# Mutations in a minibinder against flagellar FliJ

The surface that the binder covers on its target, the flagellar protein FliJ from an unclassified *Erythrobacter*, runs along two helices and the loop between them. It combines leucines and aromatic residues with several charged side chains. The binder has 69 residues and presents two helices of its own.

Target sequence: MAMARTGRSGRLERIARLRAVDRLRAAESVATSGEQFDRLALLAERSRQLVNDYDSPEKSVTGGMLTYHLAFRGQLAALSHRTRNDAREAERRVEVARGDLAAADRRSEMVDKRLRVERRNAFAAAERKDWHGT

Starting binder sequence: DDDDDEERLEYLSRLYRSVVRAGKALEEIYDEAKEEEDDESGEKLLETIEKAMNNAGGAQQFLIRAMQQ

The predicted pose of the binder on its target:
Amino acid sequence: MAMARTGRSGRLERIARLRAVDRLRAAESVATSGEQFDRLALLAERSRQLVNDYDSPEKSVTGGMLTYHLAFRGQLAALSHRTRNDAREAERRVEVARGDLAAADRRSEMVDKRLRVERRNAFAAAERKDWHGT
Amino acid sequence: DDDDDEERLEYLSRLYRSVVRAGKALEEIYDEAKEEEDDESGEKLLETIEKAMNNAGGAQQFLIRAMQQ
Repeated sequence: MAMARTGRSGRLERIARLRAVDRLRAAESVATSGEQFDRLALLAERSRQLVNDYDSPEKSVTGGMLTYHLAFRGQLAALSHRTRNDAREAERRVEVARGDLAAADRRSEMVDKRLRVERRNAFAAAERKDWHGT
Repeated sequence: DDDDDEERLEYLSRLYRSVVRAGKALEEIYDEAKEEEDDESGEKLLETIEKAMNNAGGAQQFLIRAMQQ
């Protein structure tokens, strides 16, 4: 505890390092999941615009041509639905990653707070040693 | 009848141009997805886009033949 690190201070420092690694990994997960969400959100928006922009003349025509148009429009709609769902899933993964980071931050802060107390106690003990003329 | 043929060709031409635009947009979406995706979920998305692109190509060929008749 004084100038030398005690078992408690050494254990807290080891735990603090582990919590810092966990926090860094959680932060990286937020960053990577955020990038994935941004890409899928862009694809979903482009797919939605594709459906909206697809020109479909409303004239009465032969059944073959109408059937063909409806089938292709259905495929564009299916793509848009797929990319929207993928973007929503990616968004949920970001939310989970942010929650994990918040939890890792809380655990790291708790240990860091205890470490500051232990270091303050060590500093105070060293000053008492100086006053006693060692 | 010349008016009916002209209306039919106009309709087919509009639909053809719409399919061509959709196909180009699908190719752009595919290229972006291909560069960014490297897992199983991304592979299935690329398959979905690829199927739509193949159908756009088939549609273009069908409409070309229809406009020639």

Each trial mutates the binder and compares the result with the best design so far. All structures and outcomes are computed predictions, untested by experiment.

## Trial 1: S18R

Carrying S18R, the binder is predicted to bind about as well as the starting design. In the binder's first helix, Ser18 rests against target Tyr54, whereas arginine hydrogen-bonds to the backbone of target Tyr54 and Asp55. The new bonds may only offset the cost of ordering a long side chain, and serine stays.

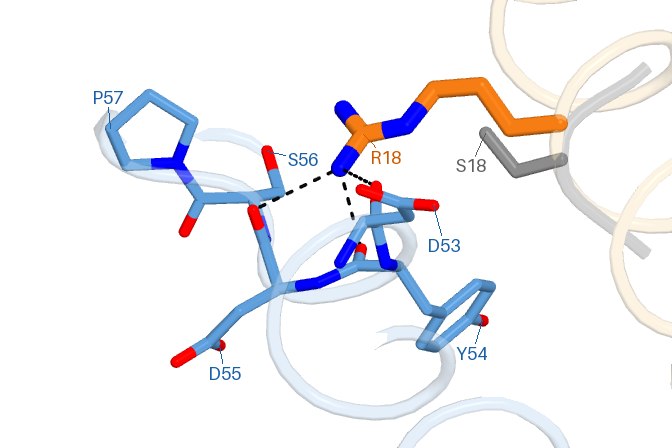
S18R near target Tyr54 and Asp55, with the old side chain in gray, the new one in orange and target residues in blue. In every panel, a dashed line is a polar contact in that particular model; the text follows the consensus of the predictions, so the two can differ.

## Trial 2: E36F

Predicted binding after E36F is far stronger. Glu36, late in the binder's first helix, lies against target Arg39 and forms a salt bridge with it. Phenylalanine keeps the contact and also reaches target Leu40, while binder Glu35 takes over the salt bridge. The likely benefit is that the ring buries nonpolar surface while the arginine still has a partner. E36F is carried forward.

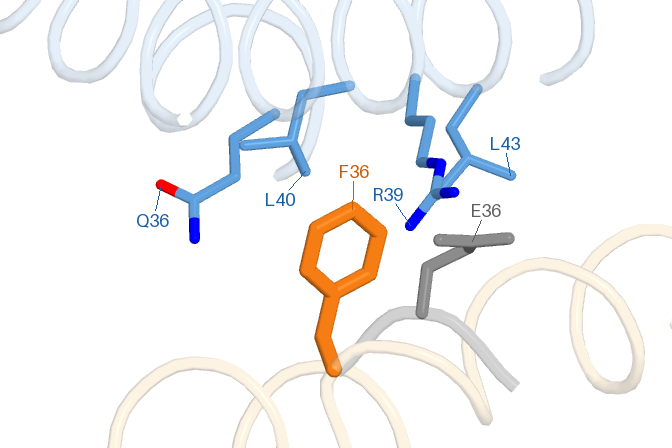
E36F beside target Arg39, Leu40 and Leu43, with the old binder superimposed on the new pose.

## Trial 3: K44G

K44G produces essentially unaltered binding in the model. Lysine and glycine at this position in the binder's second helix both only graze target Arg82, although binder Leu45 now settles against that arginine. The lysine appears to contribute little, and the mutation is set aside.

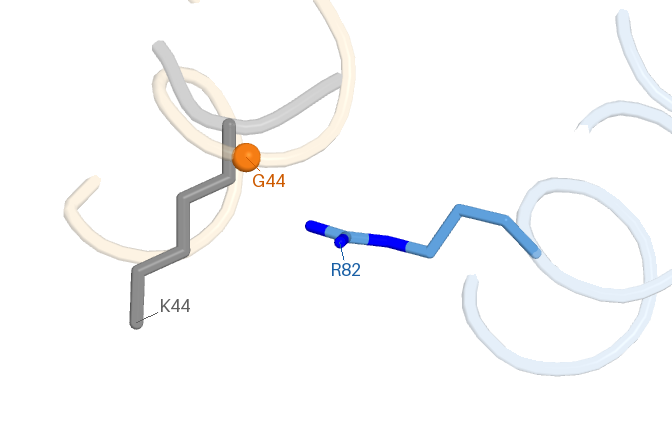
K44G near target Arg82.

## Trial 4: I49W

If the binder acquires I49W, the complex is expected to be far less stable. Ile49, in the binder's second helix, meets target Leu79. With tryptophan, the binder cannot be placed reliably, so its new contacts are unknown. The indole may be too bulky for a site that suits isoleucine, and Ile49 stays.

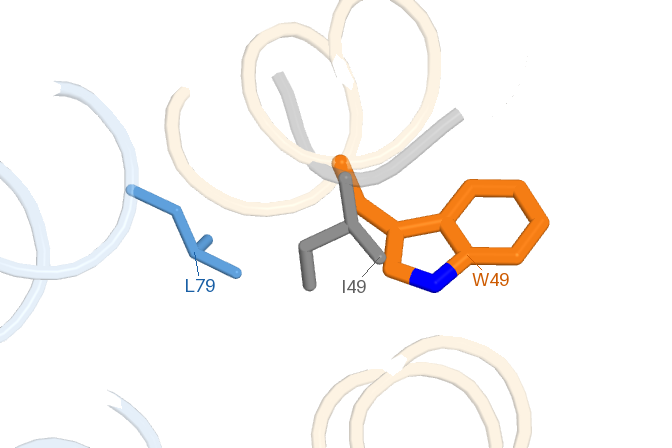
I49W at target Leu79.

## Trial 5: Y11I, L26F, L45H and G58I

Carrying Y11I, L26F, L45H and G58I, the binder is predicted to bind far worse than the best design so far, with no dependable pose. In its first helix, Tyr11 contacts target Pro57 and Val61, and Leu26 nestles among target Leu50, Phe72 and Leu76. In its second, Leu45 skims the area around target Leu79 and Arg82, and Gly58 brushes target Tyr68. Crowding at position 26 is plausible, but no single mutation can be blamed. All four are discarded.

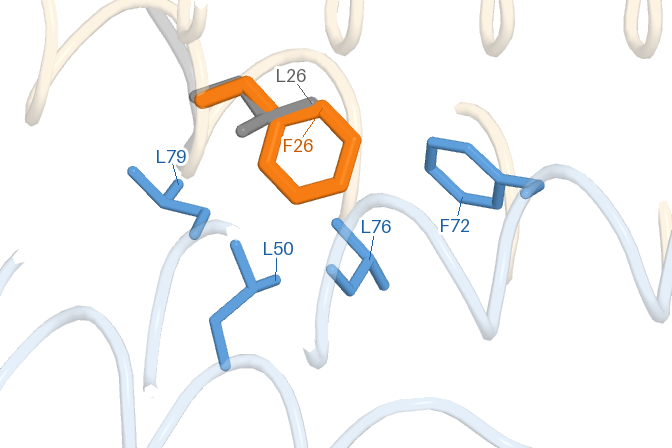
L26F among target Leu50, Phe72 and Leu76, with the variant superimposed on the earlier pose.

## Trial 6: L15V

Modelled binding after L15V is about the same. Leu15, in the binder's first helix, leans on target Met65, which the shorter valine scarcely reaches. The salt bridge from binder Arg14 to target Asp55 also disappears, as does the packing of binder Glu32 against target Arg46. These losses seem to cost little, but with no gain, leucine remains.

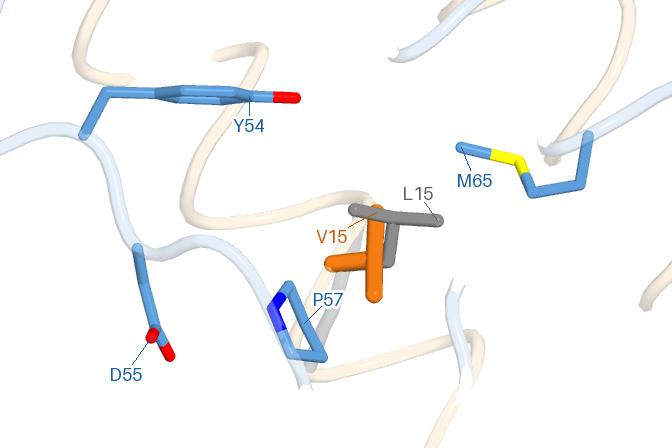
L15V near target Tyr54, Pro57 and Met65.

## Trial 7: A56G

A56G yields tighter predicted binding. Ala56, in the binder's second helix, presses against target Phe72, while glycine makes only a glancing contact. Binder Val19 now meets Phe72, and binder Ala52 meets target Gln75. Glycine usually destabilizes a helix, but removing the methyl group may let the surrounding residues sit closer to the target. A56G joins E36F in the best design so far.

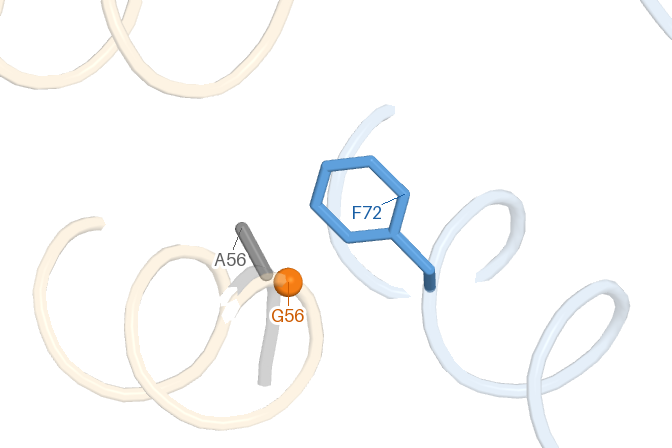
A56G facing target Phe72.

## Trial 8: S41V, K44G, A59Y and F62V

Should the binder acquire S41V, K44G, A59Y and F62V, all in its second helix, the complex is expected to be more stable. Val41 preserves the serine's backbone hydrogen bond to target Arg82 and adds contact with target Asp86, while Gly44 gives up the lysine's packing against Arg82. Where Ala59 only brushes target Tyr68, tyrosine lies against target Tyr68, His69 and Phe72. Val62 keeps the phenylalanine's contacts with target Met65 and Tyr68 but loses Gly64.

Elsewhere, binder Tyr11 leaves target Pro57 and Val61 to hydrogen-bond with the backbone of target Thr62. Binder Leu15 shifts from target Pro57 to Met65, and binder Asp39 gains a hydrogen bond to target Gln36. The new aromatic packing is an appealing explanation, but the gain belongs to the group, and all four mutations are carried forward.

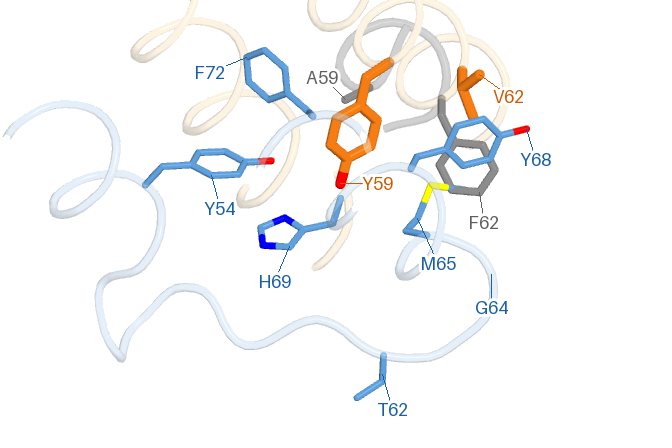
F62V and A59Y near target Met65, Tyr68, His69 and Phe72.

## Trial 9: S18A, D39S, N55A and Y59F

With S18A, D39S, N55A and Y59F, the binder is predicted to bind much like the best design so far. Its residue 18 moves from target Lys59 to Tyr54, and Ser39, in its loop, loses the hydrogen bond to target Gln36. Binder Ala55 still touches target Phe72 and Gln75 but lacks the asparagine's hydrogen bond to the Phe72 backbone. Binder Phe59 keeps the tyrosine's partners and adds target Met65. The lost bonds appear dispensable, unless new packing compensates for them. None of these mutations is kept.

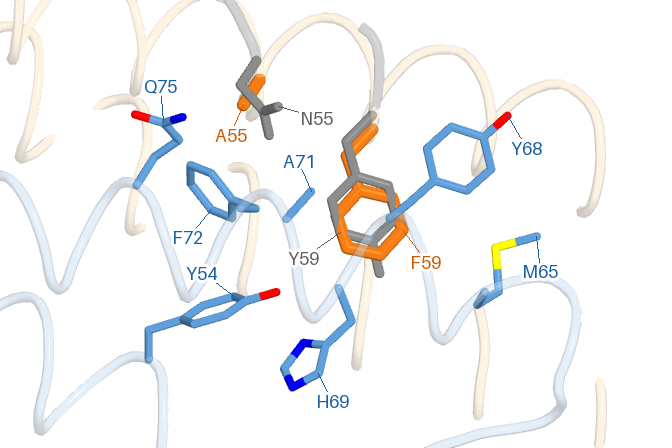
Y59F and N55A near target Tyr68, His69, Phe72 and Gln75.

## Trial 10: A25T

Predicted binding after A25T is far weaker. Ala25, in the binder's first helix, sits against target Leu50, and the threonine variant has no trustworthy pose. A branched, polar side chain may fit poorly against the leucine, and threonine also favors helices less than alanine does. Ala25 stays.

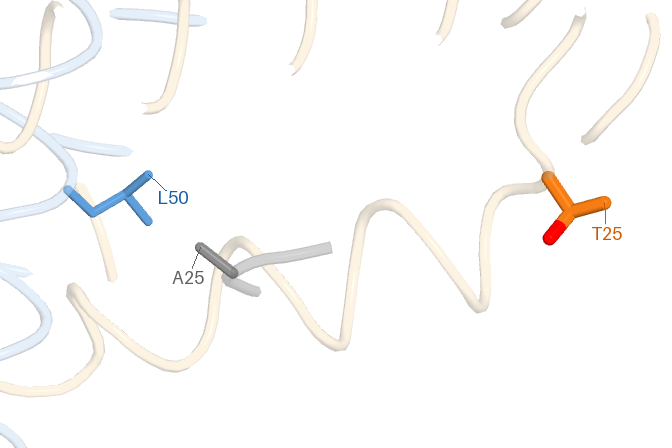
A25T at target Leu50, with the variant superimposed on the earlier pose.

## Trial 11: Q61R

Q61R leaves computed binding essentially unaltered. Neither glutamine nor arginine at this position in the binder's second helix holds a lasting contact with the target, so the added charge probably has no partner. Glutamine is retained.

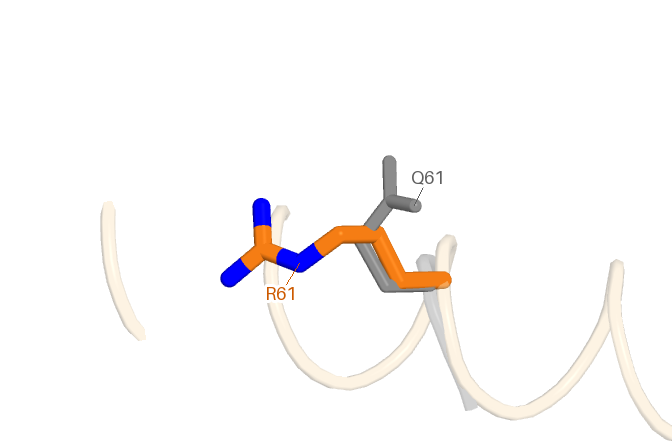
Q61R, with no target residue close enough to be drawn.

## Trial 12: N55A

If the binder acquires N55A alone, the complex is expected to be about as stable as before. Alanine again loses the backbone hydrogen bond to target Phe72 while still touching target Phe72 and Gln75. Binder Tyr11 switches its backbone hydrogen bond from target Thr62 to Lys59, and binder Leu15 slips off target Met65. The asparagine's bond seems to add little, though Asn55 stays.

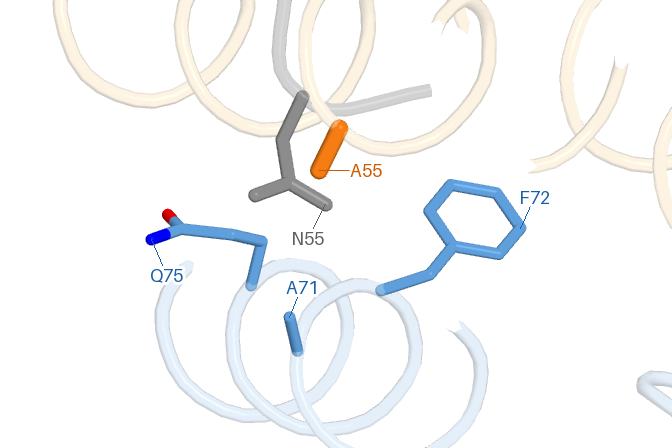
N55A beside target Phe72 and Gln75.

## Trial 13: E27A

Carrying E27A, the binder is predicted to bind like the best design so far. Neither side chain at this position in its first helix engages the target consistently, which probably explains why the charge is expendable. The mutation is not kept.

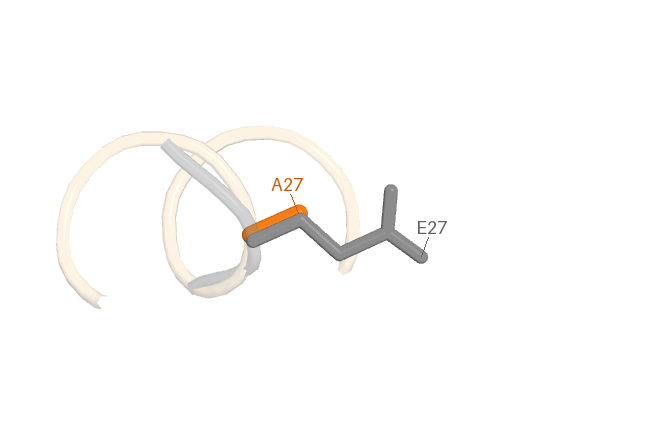
E27A, with no target residue near enough to be shown.

## Trial 14: L15V

Modelled binding after L15V, now made in a binder with six retained mutations, is again about the same. Valine exchanges the leucine's contact with target Met65 for one with target Val61. This region seems to accept either aliphatic side chain, and leucine remains.

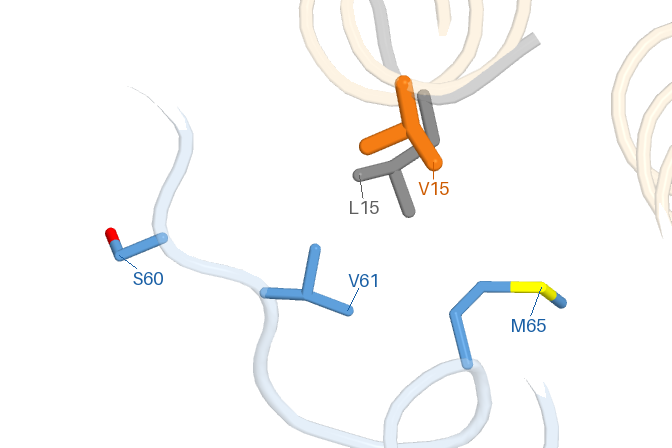
L15V near target Val61 and Met65.

## Trial 15: R21Y

R21Y produces no clear change in predicted binding. Arg21, in the binder's first helix, lies near the positive charge of target Lys59. Tyrosine removes that pairing but finds no stable contact of its own. Any repulsion is presumably mild, and arginine stays.

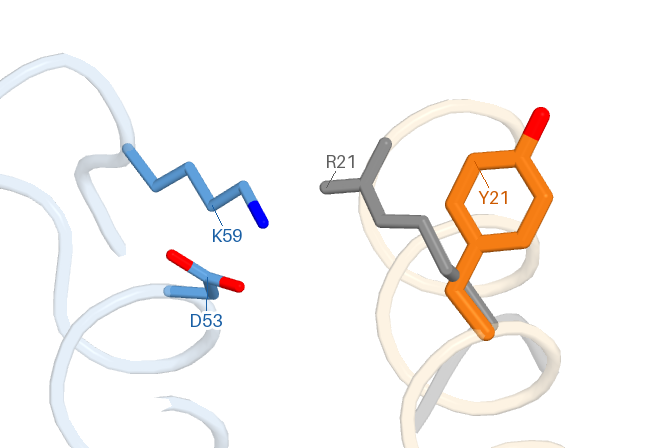
R21Y near target Asp53 and Lys59.

## Trial 16: R21W

Should the binder acquire R21W, the complex is expected to be about as stable as before. Tryptophan also removes the positive charge near target Lys59 and, unlike tyrosine, lies against target Leu50, Asp53 and Tyr54. The contacts do not explain why this brings no gain. Arg21 is retained.

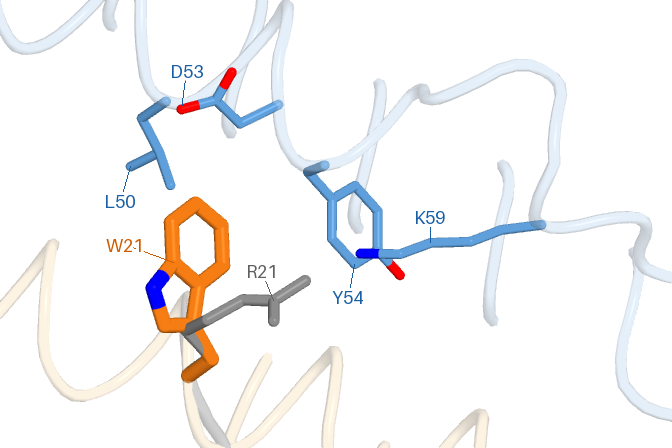
R21W near target Leu50, Asp53, Tyr54 and Lys59.

## Trial 17: Y59F

With Y59F alone, the binder is predicted to bind like the best design so far. Phenylalanine meets target Tyr68, His69 and Phe72 just as tyrosine does, suggesting that the ring supplies these contacts without help from the hydroxyl. Tyrosine stays.

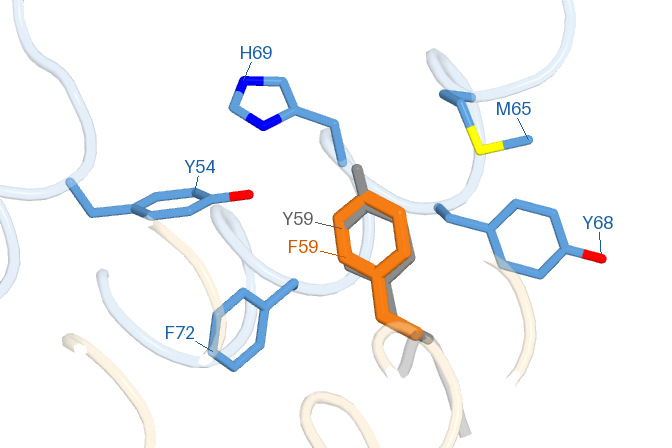
Y59F against target Tyr68, His69 and Phe72.

## Trial 18: A25T, A33V, K34S and E35A

Predicted binding after A25T, A33V, K34S and E35A is far weaker, and the pose is uncertain. Before mutation, in the binder's first helix, Ala25 contacts target Leu50, Ala33 grazes target Leu43, Lys34 has no regular partner, and Glu35 forms the salt bridge with target Arg39. A25T alone causes a large predicted loss and could account for this one, so the other three cannot be judged. All are discarded.

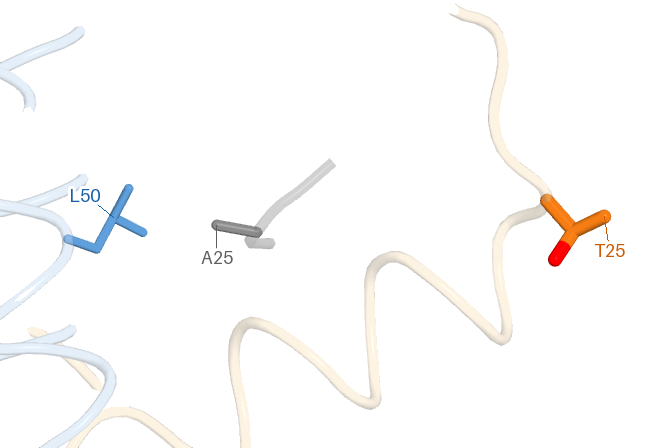
A25T at target Leu50, with this four-mutation variant superimposed on the earlier pose.

## Trial 19: A66Q

A66Q gives essentially unaltered binding in the model. Near the end of the binder's second helix, Ala66 hardly reaches target Met65, whereas glutamine rests against it. This peripheral contact may be too exposed to matter, and the mutation is not kept.

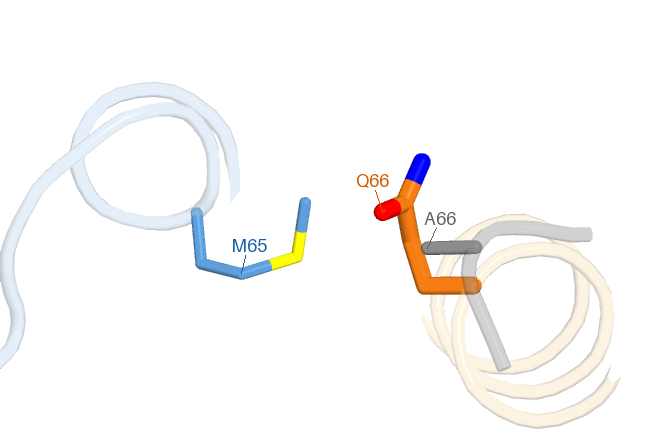
A66Q beside target Met65.

## The final design and what FliJ asks of a binder

The overall best design comes from trial 8 and carries E36F, S41V, K44G, A56G, A59Y and F62V. It is predicted to bind far better than the starting design, and its interface is modelled with confidence.

Final binder sequence: DDDDDEERLEYLSRLYRSVVRAGKALEEIYDEAKEFEDDEVGEGLLETIEKAMNNGGGYQQVLIRAMQQ

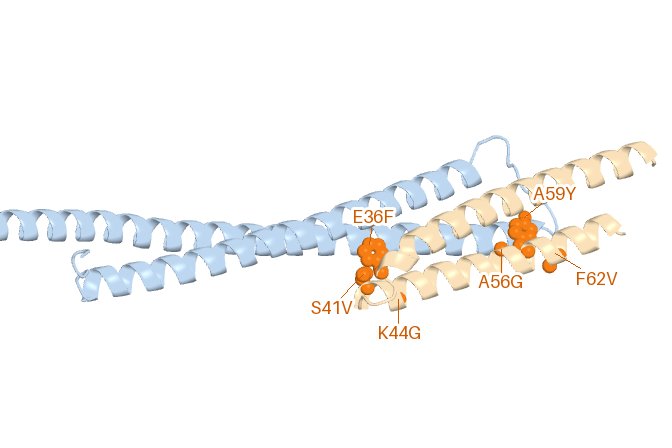
The whole final complex, with the target in pale blue, the binder in pale orange and side chains that differ from the start as orange spheres.

The predictions favor a closely fitted, largely nonpolar interface. At one end, they favor phenylalanine at binder position 36, against target Arg39, Leu40 and Leu43, with binder Glu35 and Glu32 pairing with target Arg39 and Arg46. In the middle, they favor keeping binder Ala25 against target Leu50 and binder Ile49 against target Leu79, with Leu26 among the neighboring hydrophobic residues, and glycine at binder position 56 opposite target Phe72. Farther along, tyrosine or phenylalanine suits binder position 59, against target Tyr68, His69 and Phe72, although its benefit is seen only together with Val41, Gly44 and Val62.

The substitutions tried at binder positions 15, 18, 21, 27, 55, 61 and 66 make little predicted difference, even when they add contacts or remove a hydrogen bond. What the predictions most clearly advise against is extra bulk in the closely packed middle, specifically threonine at binder position 25 and tryptophan at 49.